Engineer: The target is the antitoxin VapB40 from Mycobacterium tuberculosis: MRTTIDVAGRLVIPKRIRERLGLRGNDQVEITERDGRIEIEPAPTGVELVREGSVLVARPERPLPPLTDEIVRETLDRTRR

The starting design is a 92-residue minibinder: SILERAEELYRENPYDDRGALVAGIVLLAQLGPPVEAERILALAEEGREKEAFEIALAIANGLREMYPNASPLAKRFIEDLRRDAREALRRQ

Computed backbone of the complex, before any changes:
Amino acid sequence: MRTTIDVAGRLVIPKRIRERLGLRGNDQVEITERDGRIEIEPAPTGVELVREGSVLVARPERPLPPLTDEIVRETLDRTRR
Amino acid sequence: SILERAEELYRENPYDDRGALVAGIVLLAQLGPPVEAERILALAEEGREKEAFEIALAIANGLREMYPNASPLAKRFIEDLRRDAREALRRQ
Repeated sequence: MRTTIDVAGRLVIPKRIRERLGLRGNDQVEITERDGRIEIEPAPTGVELVREGSVLVARPERPLPPLTDEIVRETLDRTRR
Repeated sequence: SILERAEELYRENPYDDRGALVAGIVLLAQLGPPVEAERILALAEEGREKEAFEIALAIANGLREMYPNASPLAKRFIEDLRRDAREALRRQ
């Protein structure tokens, strides 16, 4: 996909990419330049392990992106057919 | 690349209980908490699979809480992950 950067340096990250990464308004990203490329990634999310009764449960510090069927199918394809 | 390392781990031993562990790692890497995916992968690579499965089970329990309205496909995947991690732990 091709897009443009404006004179103020703004560009629009496509909605499909934002949804796939779980980026919402005001979310933080890390932006780096590497080998002539701009790399943008979501800020790392911490996870806390919490005991709830007899089980251990992992809770991320912020909401994770939607768990879509596309993500599930891709995971299944990578692990075993 | 966490995904490449996870796929190599699965390819080396496709007949053991690592399938559930690798599925959890791949899912986490796609959802964005790469620190936890790396932690699970490193434990598995060191042969500390019981600890890796314990973390994977905790993640699967958390996914149930975070996605109560997930599609039937996603809910089944989460339940299968929990079951497989629990069974793998019983064998350790």

Where do they meet?

Analyst: Binder helix 4 lies against the target strand at Leu56 to Ala58. Helices 2 and 5 cover the target's Leu67 loop and following helix, whose Arg78 and Thr79 meet binder helix 1. All structures and binding effects here are computed, not measured.

Engineer: The first mutant has L3P in helix 1, G19E and Q30K in helix 2, and A85T in helix 5. Gln30 touched target Ile71 and Glu74 and hydrogen-bonded to Thr75; the others contacted little. What happens?

Analyst: Predicted affinity rises slightly, and all four stay. Lys30 forms a salt bridge with target Glu74, a possible contributor, though no replacement is isolated.

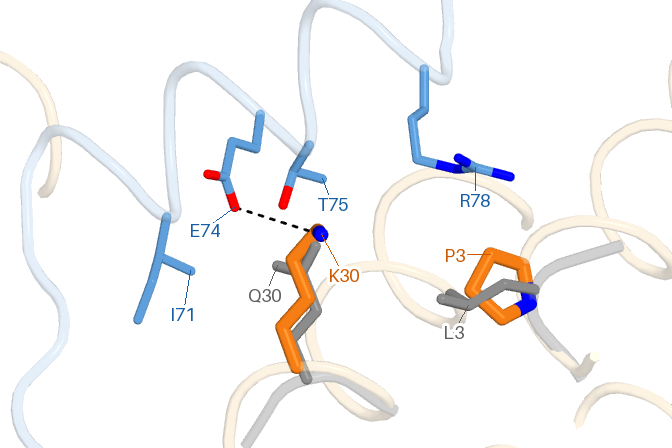
Q30K and L3P near target Glu74 and Arg78, with old side chains gray, new ones orange and target residues blue. Throughout, dashed lines are the polar contacts of just the one model drawn; the text goes by what most predictions agree on, which may be fewer bonds.

Engineer: What about E19G, K30N, E36R and E65R? Glu19 grazed target Thr79, Lys30 paired with Glu74, Glu36 in helix 3 touched Val47, and Glu65 in helix 4 paired with Arg59.

Analyst: Predicted binding is much like that of the best design so far, which stands. Arg65 pairs with target Glu52 while Asn30 loses the salt bridge, perhaps an even trade.

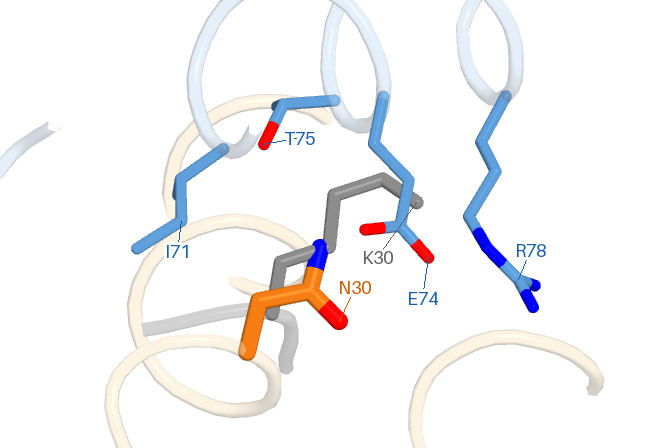
K30N beside target Ile71, Glu74 and Thr75.

Engineer: And P3R with K30Q? Pro3 brushed target Arg78, and Lys30 bridged to Glu74.

Analyst: The modelled interface holds level, so neither is kept. Gln30 regains target Thr75, and Arg3 takes over the Glu74 pairing, which may compensate.

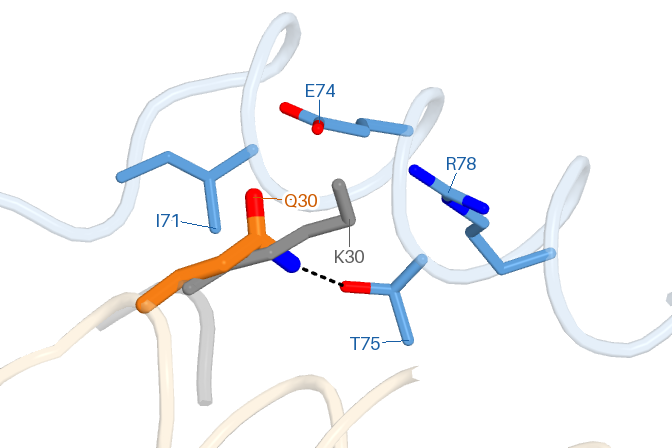
K30Q beside target Glu74 and Thr75.

Engineer: Next come E7W, A20D and V26Q, in helices 1 and 2. Glu7 paired with target Arg78, Val26 touched Thr75 and Arg78, and Ala20 had no steady partner.

Analyst: Predicted affinity hardly moves, and they are dropped. Trp7 rests on target Arg80 and Asp20 pairs with Arg81, possibly offsetting the lost salt bridge.

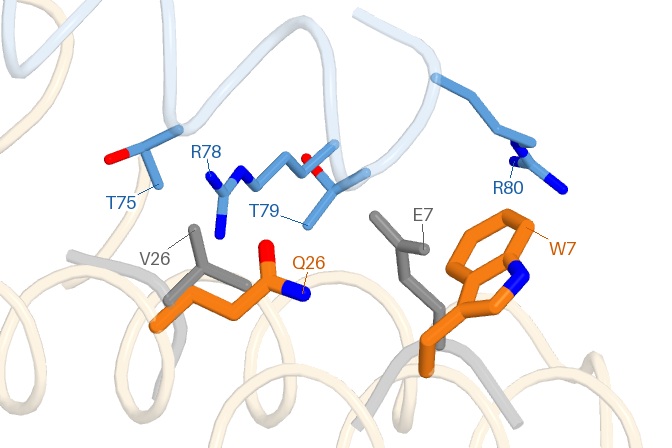
V26Q and E7W near target Thr75, Arg78 and Arg80.

Engineer: What of N61F, E65Y and M66L in helix 4? Asn61 hydrogen-bonded to the target's Leu56 backbone, Glu65 paired with Arg59, and Met66 touched Pro60 and Leu64.

Analyst: This mutant is predicted to weaken binding and is discarded. No reliable arrangement emerges, so I can only suspect lost polar contacts: phenylalanine's side chain cannot make asparagine's hydrogen bond.

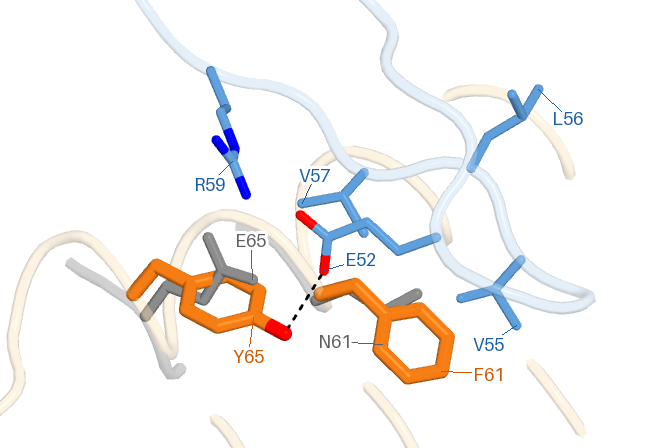
N61F and E65Y with target Glu52, Leu56 and Arg59.

Engineer: How about L27V in helix 2 and L57N in helix 4? Leu27 lightly touched target Leu67, Ile71 and Thr75; binder Leu57 had no steady contact.

Analyst: The modelled interface improves, and both carry forward. Val27 keeps those light contacts and Asn57 grazes target Leu56, differences too small to explain the gain.

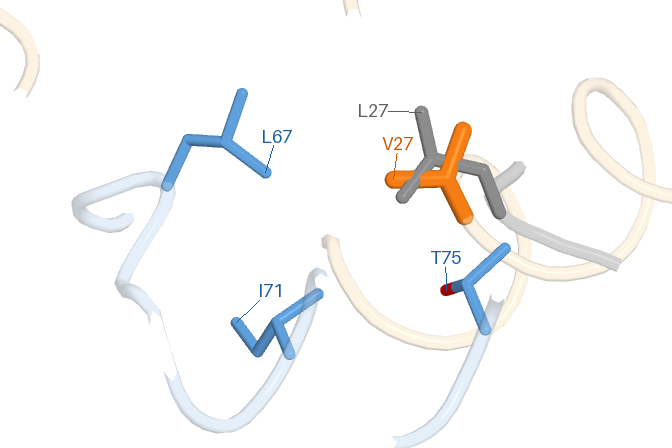
L27V among target Leu67, Ile71 and Thr75.

Engineer: Then E4D, V26I and P33A? Glu4 in helix 1 brushed target Arg78, Val26 met Thr75 and Arg78, and loop residue Pro33 lay against Leu64.

Analyst: They are predicted to stabilize the complex slightly and are kept. Ile26 retains its partners and Ala33 loses contact, while Asp4 forms a salt bridge with target Arg78, plausibly helping.

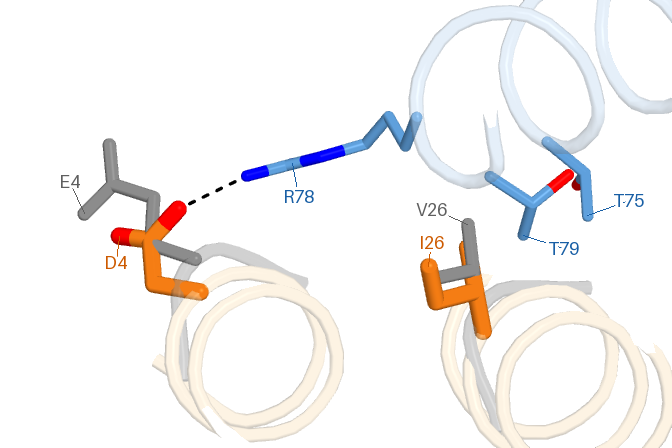
V26I and E4D near target Thr75 and Arg78.

Engineer: What do L9F, V27L and K30Q do? Leu9 in helix 1 lacked a partner, Val27 grazed target Leu67, and Lys30 engaged Ile71 and Glu74.

Analyst: Predicted affinity falls, so none stays. Leu27 settles against target Leu67, and Gln30 swaps the salt bridge for hydrogen bonds. With no Arg3 to compensate this time, the lost charge may matter, although Asn30 was tolerated in another combination.

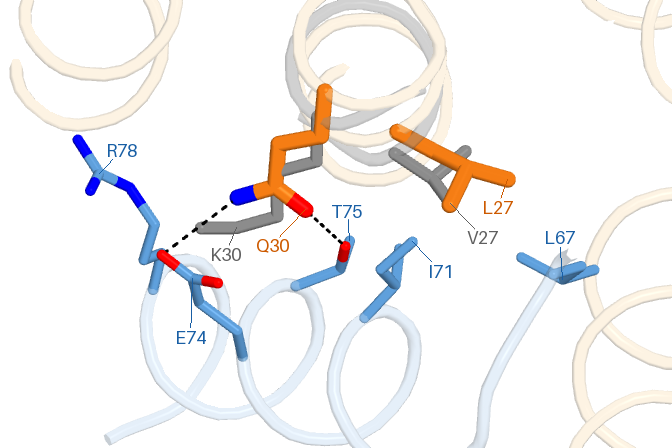
K30Q and V27L near target Leu67, Glu74 and Thr75.

Engineer: And E19Q with A20Y in helix 2? Glu19 hydrogen-bonded to the target's Arg81 backbone; Ala20 made no lasting contact.

Analyst: Predicted binding is essentially unchanged, and neither is adopted. Gln19 only brushes target Thr79, and Tyr20 target Leu76, suggesting peripheral positions.

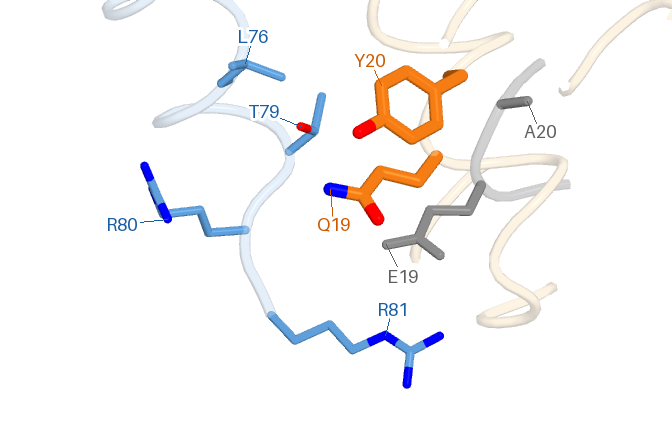
E19Q and A20Y near target Leu76, Thr79 and Arg81.

Engineer: Consider V22L, G32I and E65M. Val22 in helix 2 touched target Thr79, loop residue Gly32 had no partner, and Glu65 met Val57 and Arg59, close to Glu52.

Analyst: The modelled interface deteriorates, and the mutant is set aside. Leu22 keeps its contact, Ile32 reaches target Val47 and Leu64, and Met65 touches Glu52. Losing polar pairing at binder position 65 may outweigh the added packing.

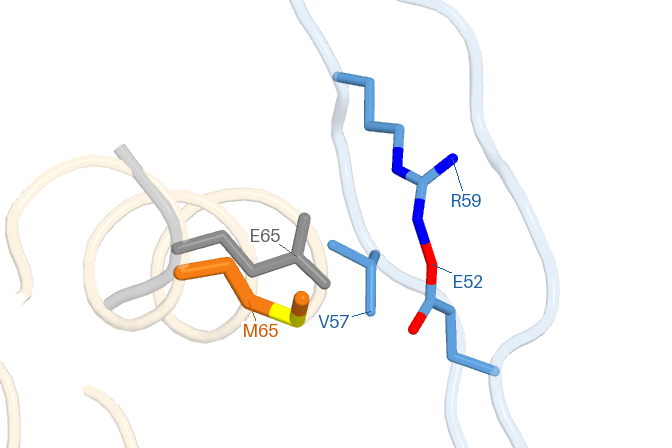
E65M beside target Glu52, Val57 and Arg59.

Engineer: What about P3Y, A23Q, N61M and I78F? Pro3 touched target Arg78, Ala23 in helix 2 grazed Thr75, Asn61 bonded to Leu56, and Ile78 in helix 5 contacted Leu67.

Analyst: Predicted affinity falls sharply, and all are rejected. The binder cannot be placed confidently. Crowding by larger side chains or loss of Asn61's hydrogen bond could be responsible.

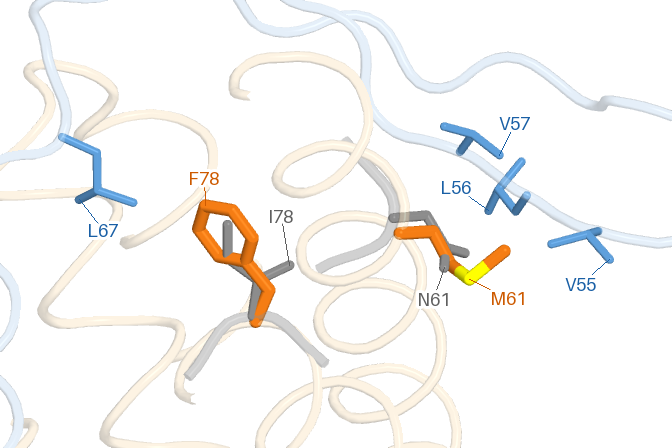
N61M and I78F with target Leu56, Val57 and Leu67.

Engineer: And the loop replacements Y67V and S71Y? Tyr67 lay along target Pro65 to Leu67, hydrogen-bonding to the backbone, while Ser71 bonded to Asp69.

Analyst: The pair is predicted to destabilize the complex greatly and is dropped. No dependable structure results, but valine presumably cannot cover tyrosine's surface, and tyrosine may not fit serine's space.

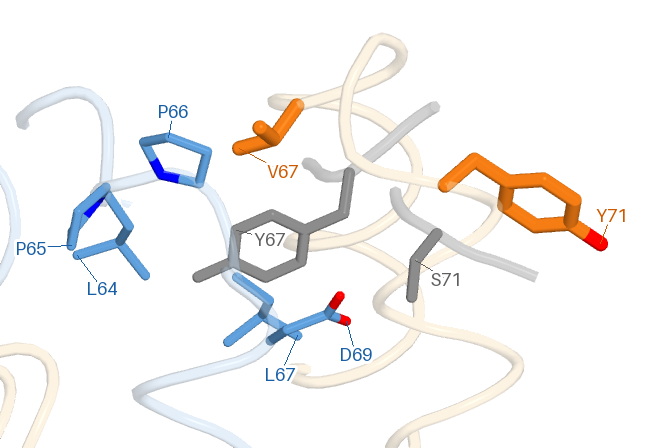
Y67V and S71Y with target Pro65, Leu67 and Asp69.

Engineer: How do E19R, L21I, V27L and R76E fare? Glu19 contacted target Arg81 and Val27 brushed Leu67. Binder Leu21 and Arg76, in helices 2 and 5, had no steady partners.

Analyst: Predicted affinity stays about level, so the best design so far remains. Arg19 bonds to the target's Thr79 backbone but approaches positive Arg81, effects that may cancel. The others contact little or nothing.

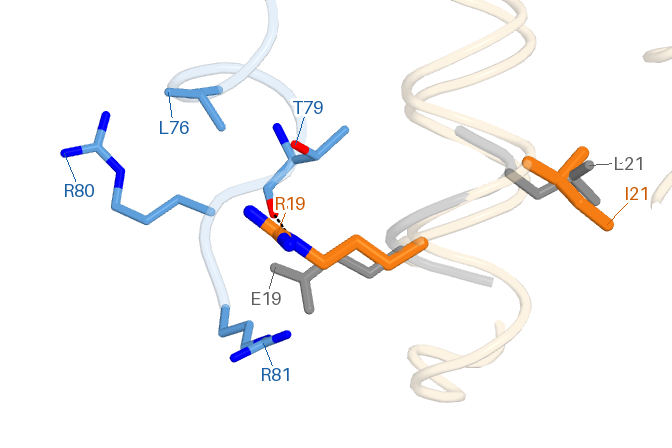
E19R and L21I with target Thr79 and Arg81.

Engineer: Next are Y10L, V22A and I59V. Tyr10 in helix 1 grazed target Thr79, Val22 pressed against it, and Ile59 in helix 4 touched target Ala58.

Analyst: These are predicted to strengthen binding, and all stay. Leu10 now rests on target Thr79 as Ala22 and Val59 loosen their contacts. Binder Gly32 gains a backbone hydrogen bond with target Thr45, and Pro34 meets target Pro44. Smaller side chains may let the binder settle differently.

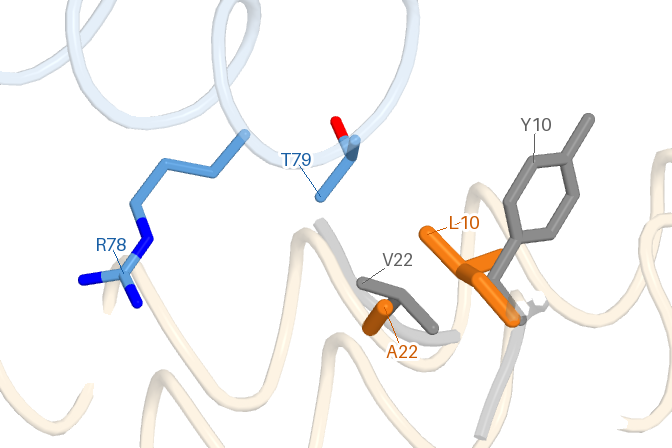
Y10L and V22A near target Arg78 and Thr79.

Engineer: What of E7D, G32S and I78M? Glu7 paired with target Arg78, Gly32 bonded to Thr45, and Ile78 touched Leu67.

Analyst: The modelled interface is neither better nor worse, and none is retained. Those contacts all survive, probably because the chemistry is similar, and Ser32 adds one with target Pro65.

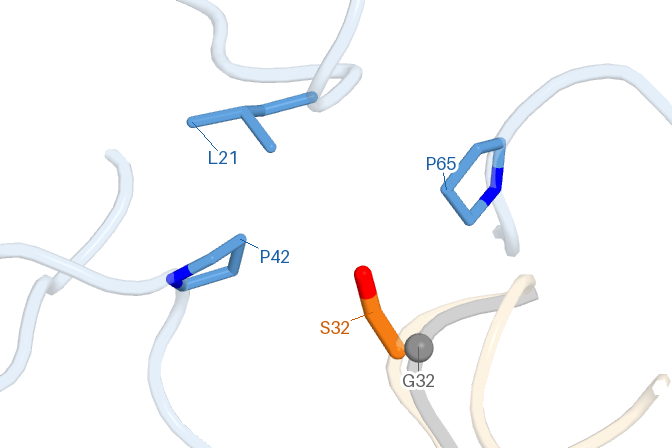
G32S with target Leu21, Pro42 and Pro65.

Engineer: And P3R, I26V, A33Q and E36R? Pro3 touched target Arg78, Ile26 met Thr75, Ala33 skimmed Thr45 and Val47, and Glu36 rested on Val47.

Analyst: Predicted affinity falls, and the mutant is discarded. Gln33 reaches target Leu64 and Arg36 bonds to the Gly46 backbone, but binder Leu31 loses packing. Repulsion between Arg3 and target Arg78 may contribute, now without the earlier Glu74 pairing.

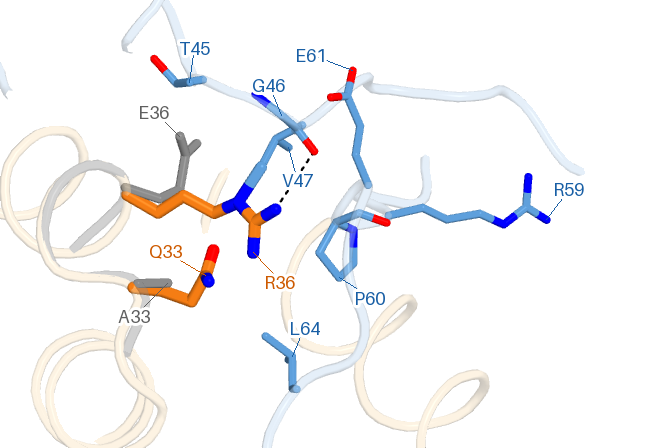
E36R and A33Q near target Gly46, Val47 and Leu64, with the old binder laid onto the new pose.

Engineer: What about L9W, E36M and E65Q? Leu9 had no partner, Glu36 touched target Val47, and Glu65 paired with Arg59 beside negative Glu52.

Analyst: The modelled interface improves slightly, and all three are kept. Trp9 makes no steady contact, Met36 spans target Val47 and Leu49, and Gln65 hydrogen-bonds to Glu52. Better hydrophobic coverage and relieved repulsion are plausible reasons.

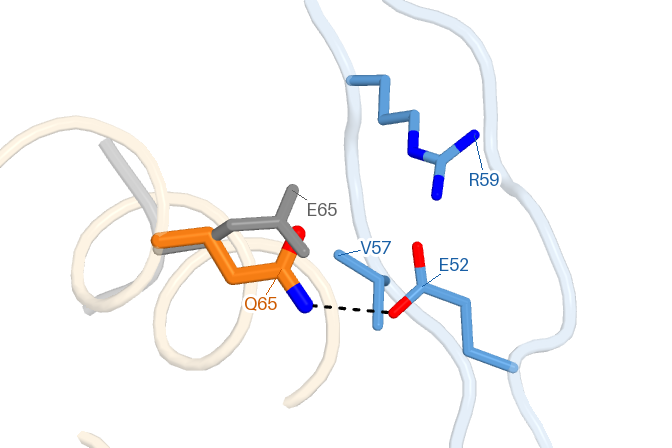
E65Q beside target Glu52, Val57 and Arg59.

Engineer: Which design is best overall?

Analyst: That last mutant: SIPDRAEEWLRENPYDDREALAAGIIVLAKLGAPVMAERILALAEEGREKEAFEIANAVANGLRQMYPNASPLAKRFIEDLRRDTREALRRQ

Its predicted binding is far better than the starting design's, with moderate confidence in the modelled interface.

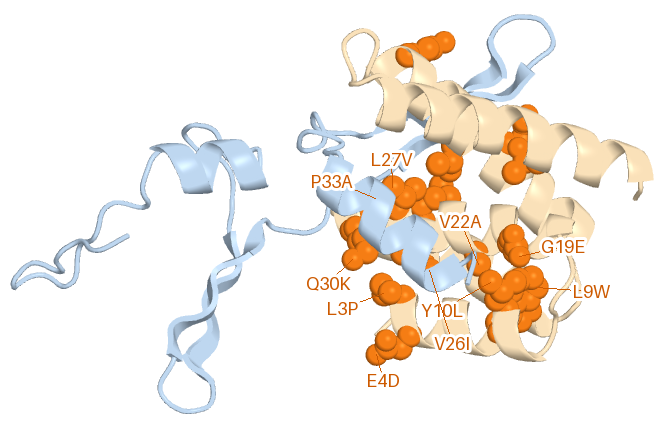
The final complex, with the target pale blue, the binder pale orange and side chains that differ from the start as orange spheres.

Engineer: So what does this target want?

Analyst: The predictions favor hydrophobic cover: binder Leu31, Ala74 and Ile78 around target Leu67, Leu73 and Phe77 on target Val72, and Met36 on target Val47 and Leu49. They also favor keeping the hydrogen bonds from binder Ala58 and Asn61 to the target strand, and from binder Tyr67 and Ser71 to target Pro65 and Asp69.

Around these, they favor acidic binder residues at 4 and 7 for target Arg78, lysine at 30 for target Glu74, a polar residue at 65, and compact side chains at 22, 27 and 59. They disfavor mutants that make binder position 61 hydrophobic or replace Tyr67 and Ser71 together. Because the replacements came in groups, each single-position preference remains an inference.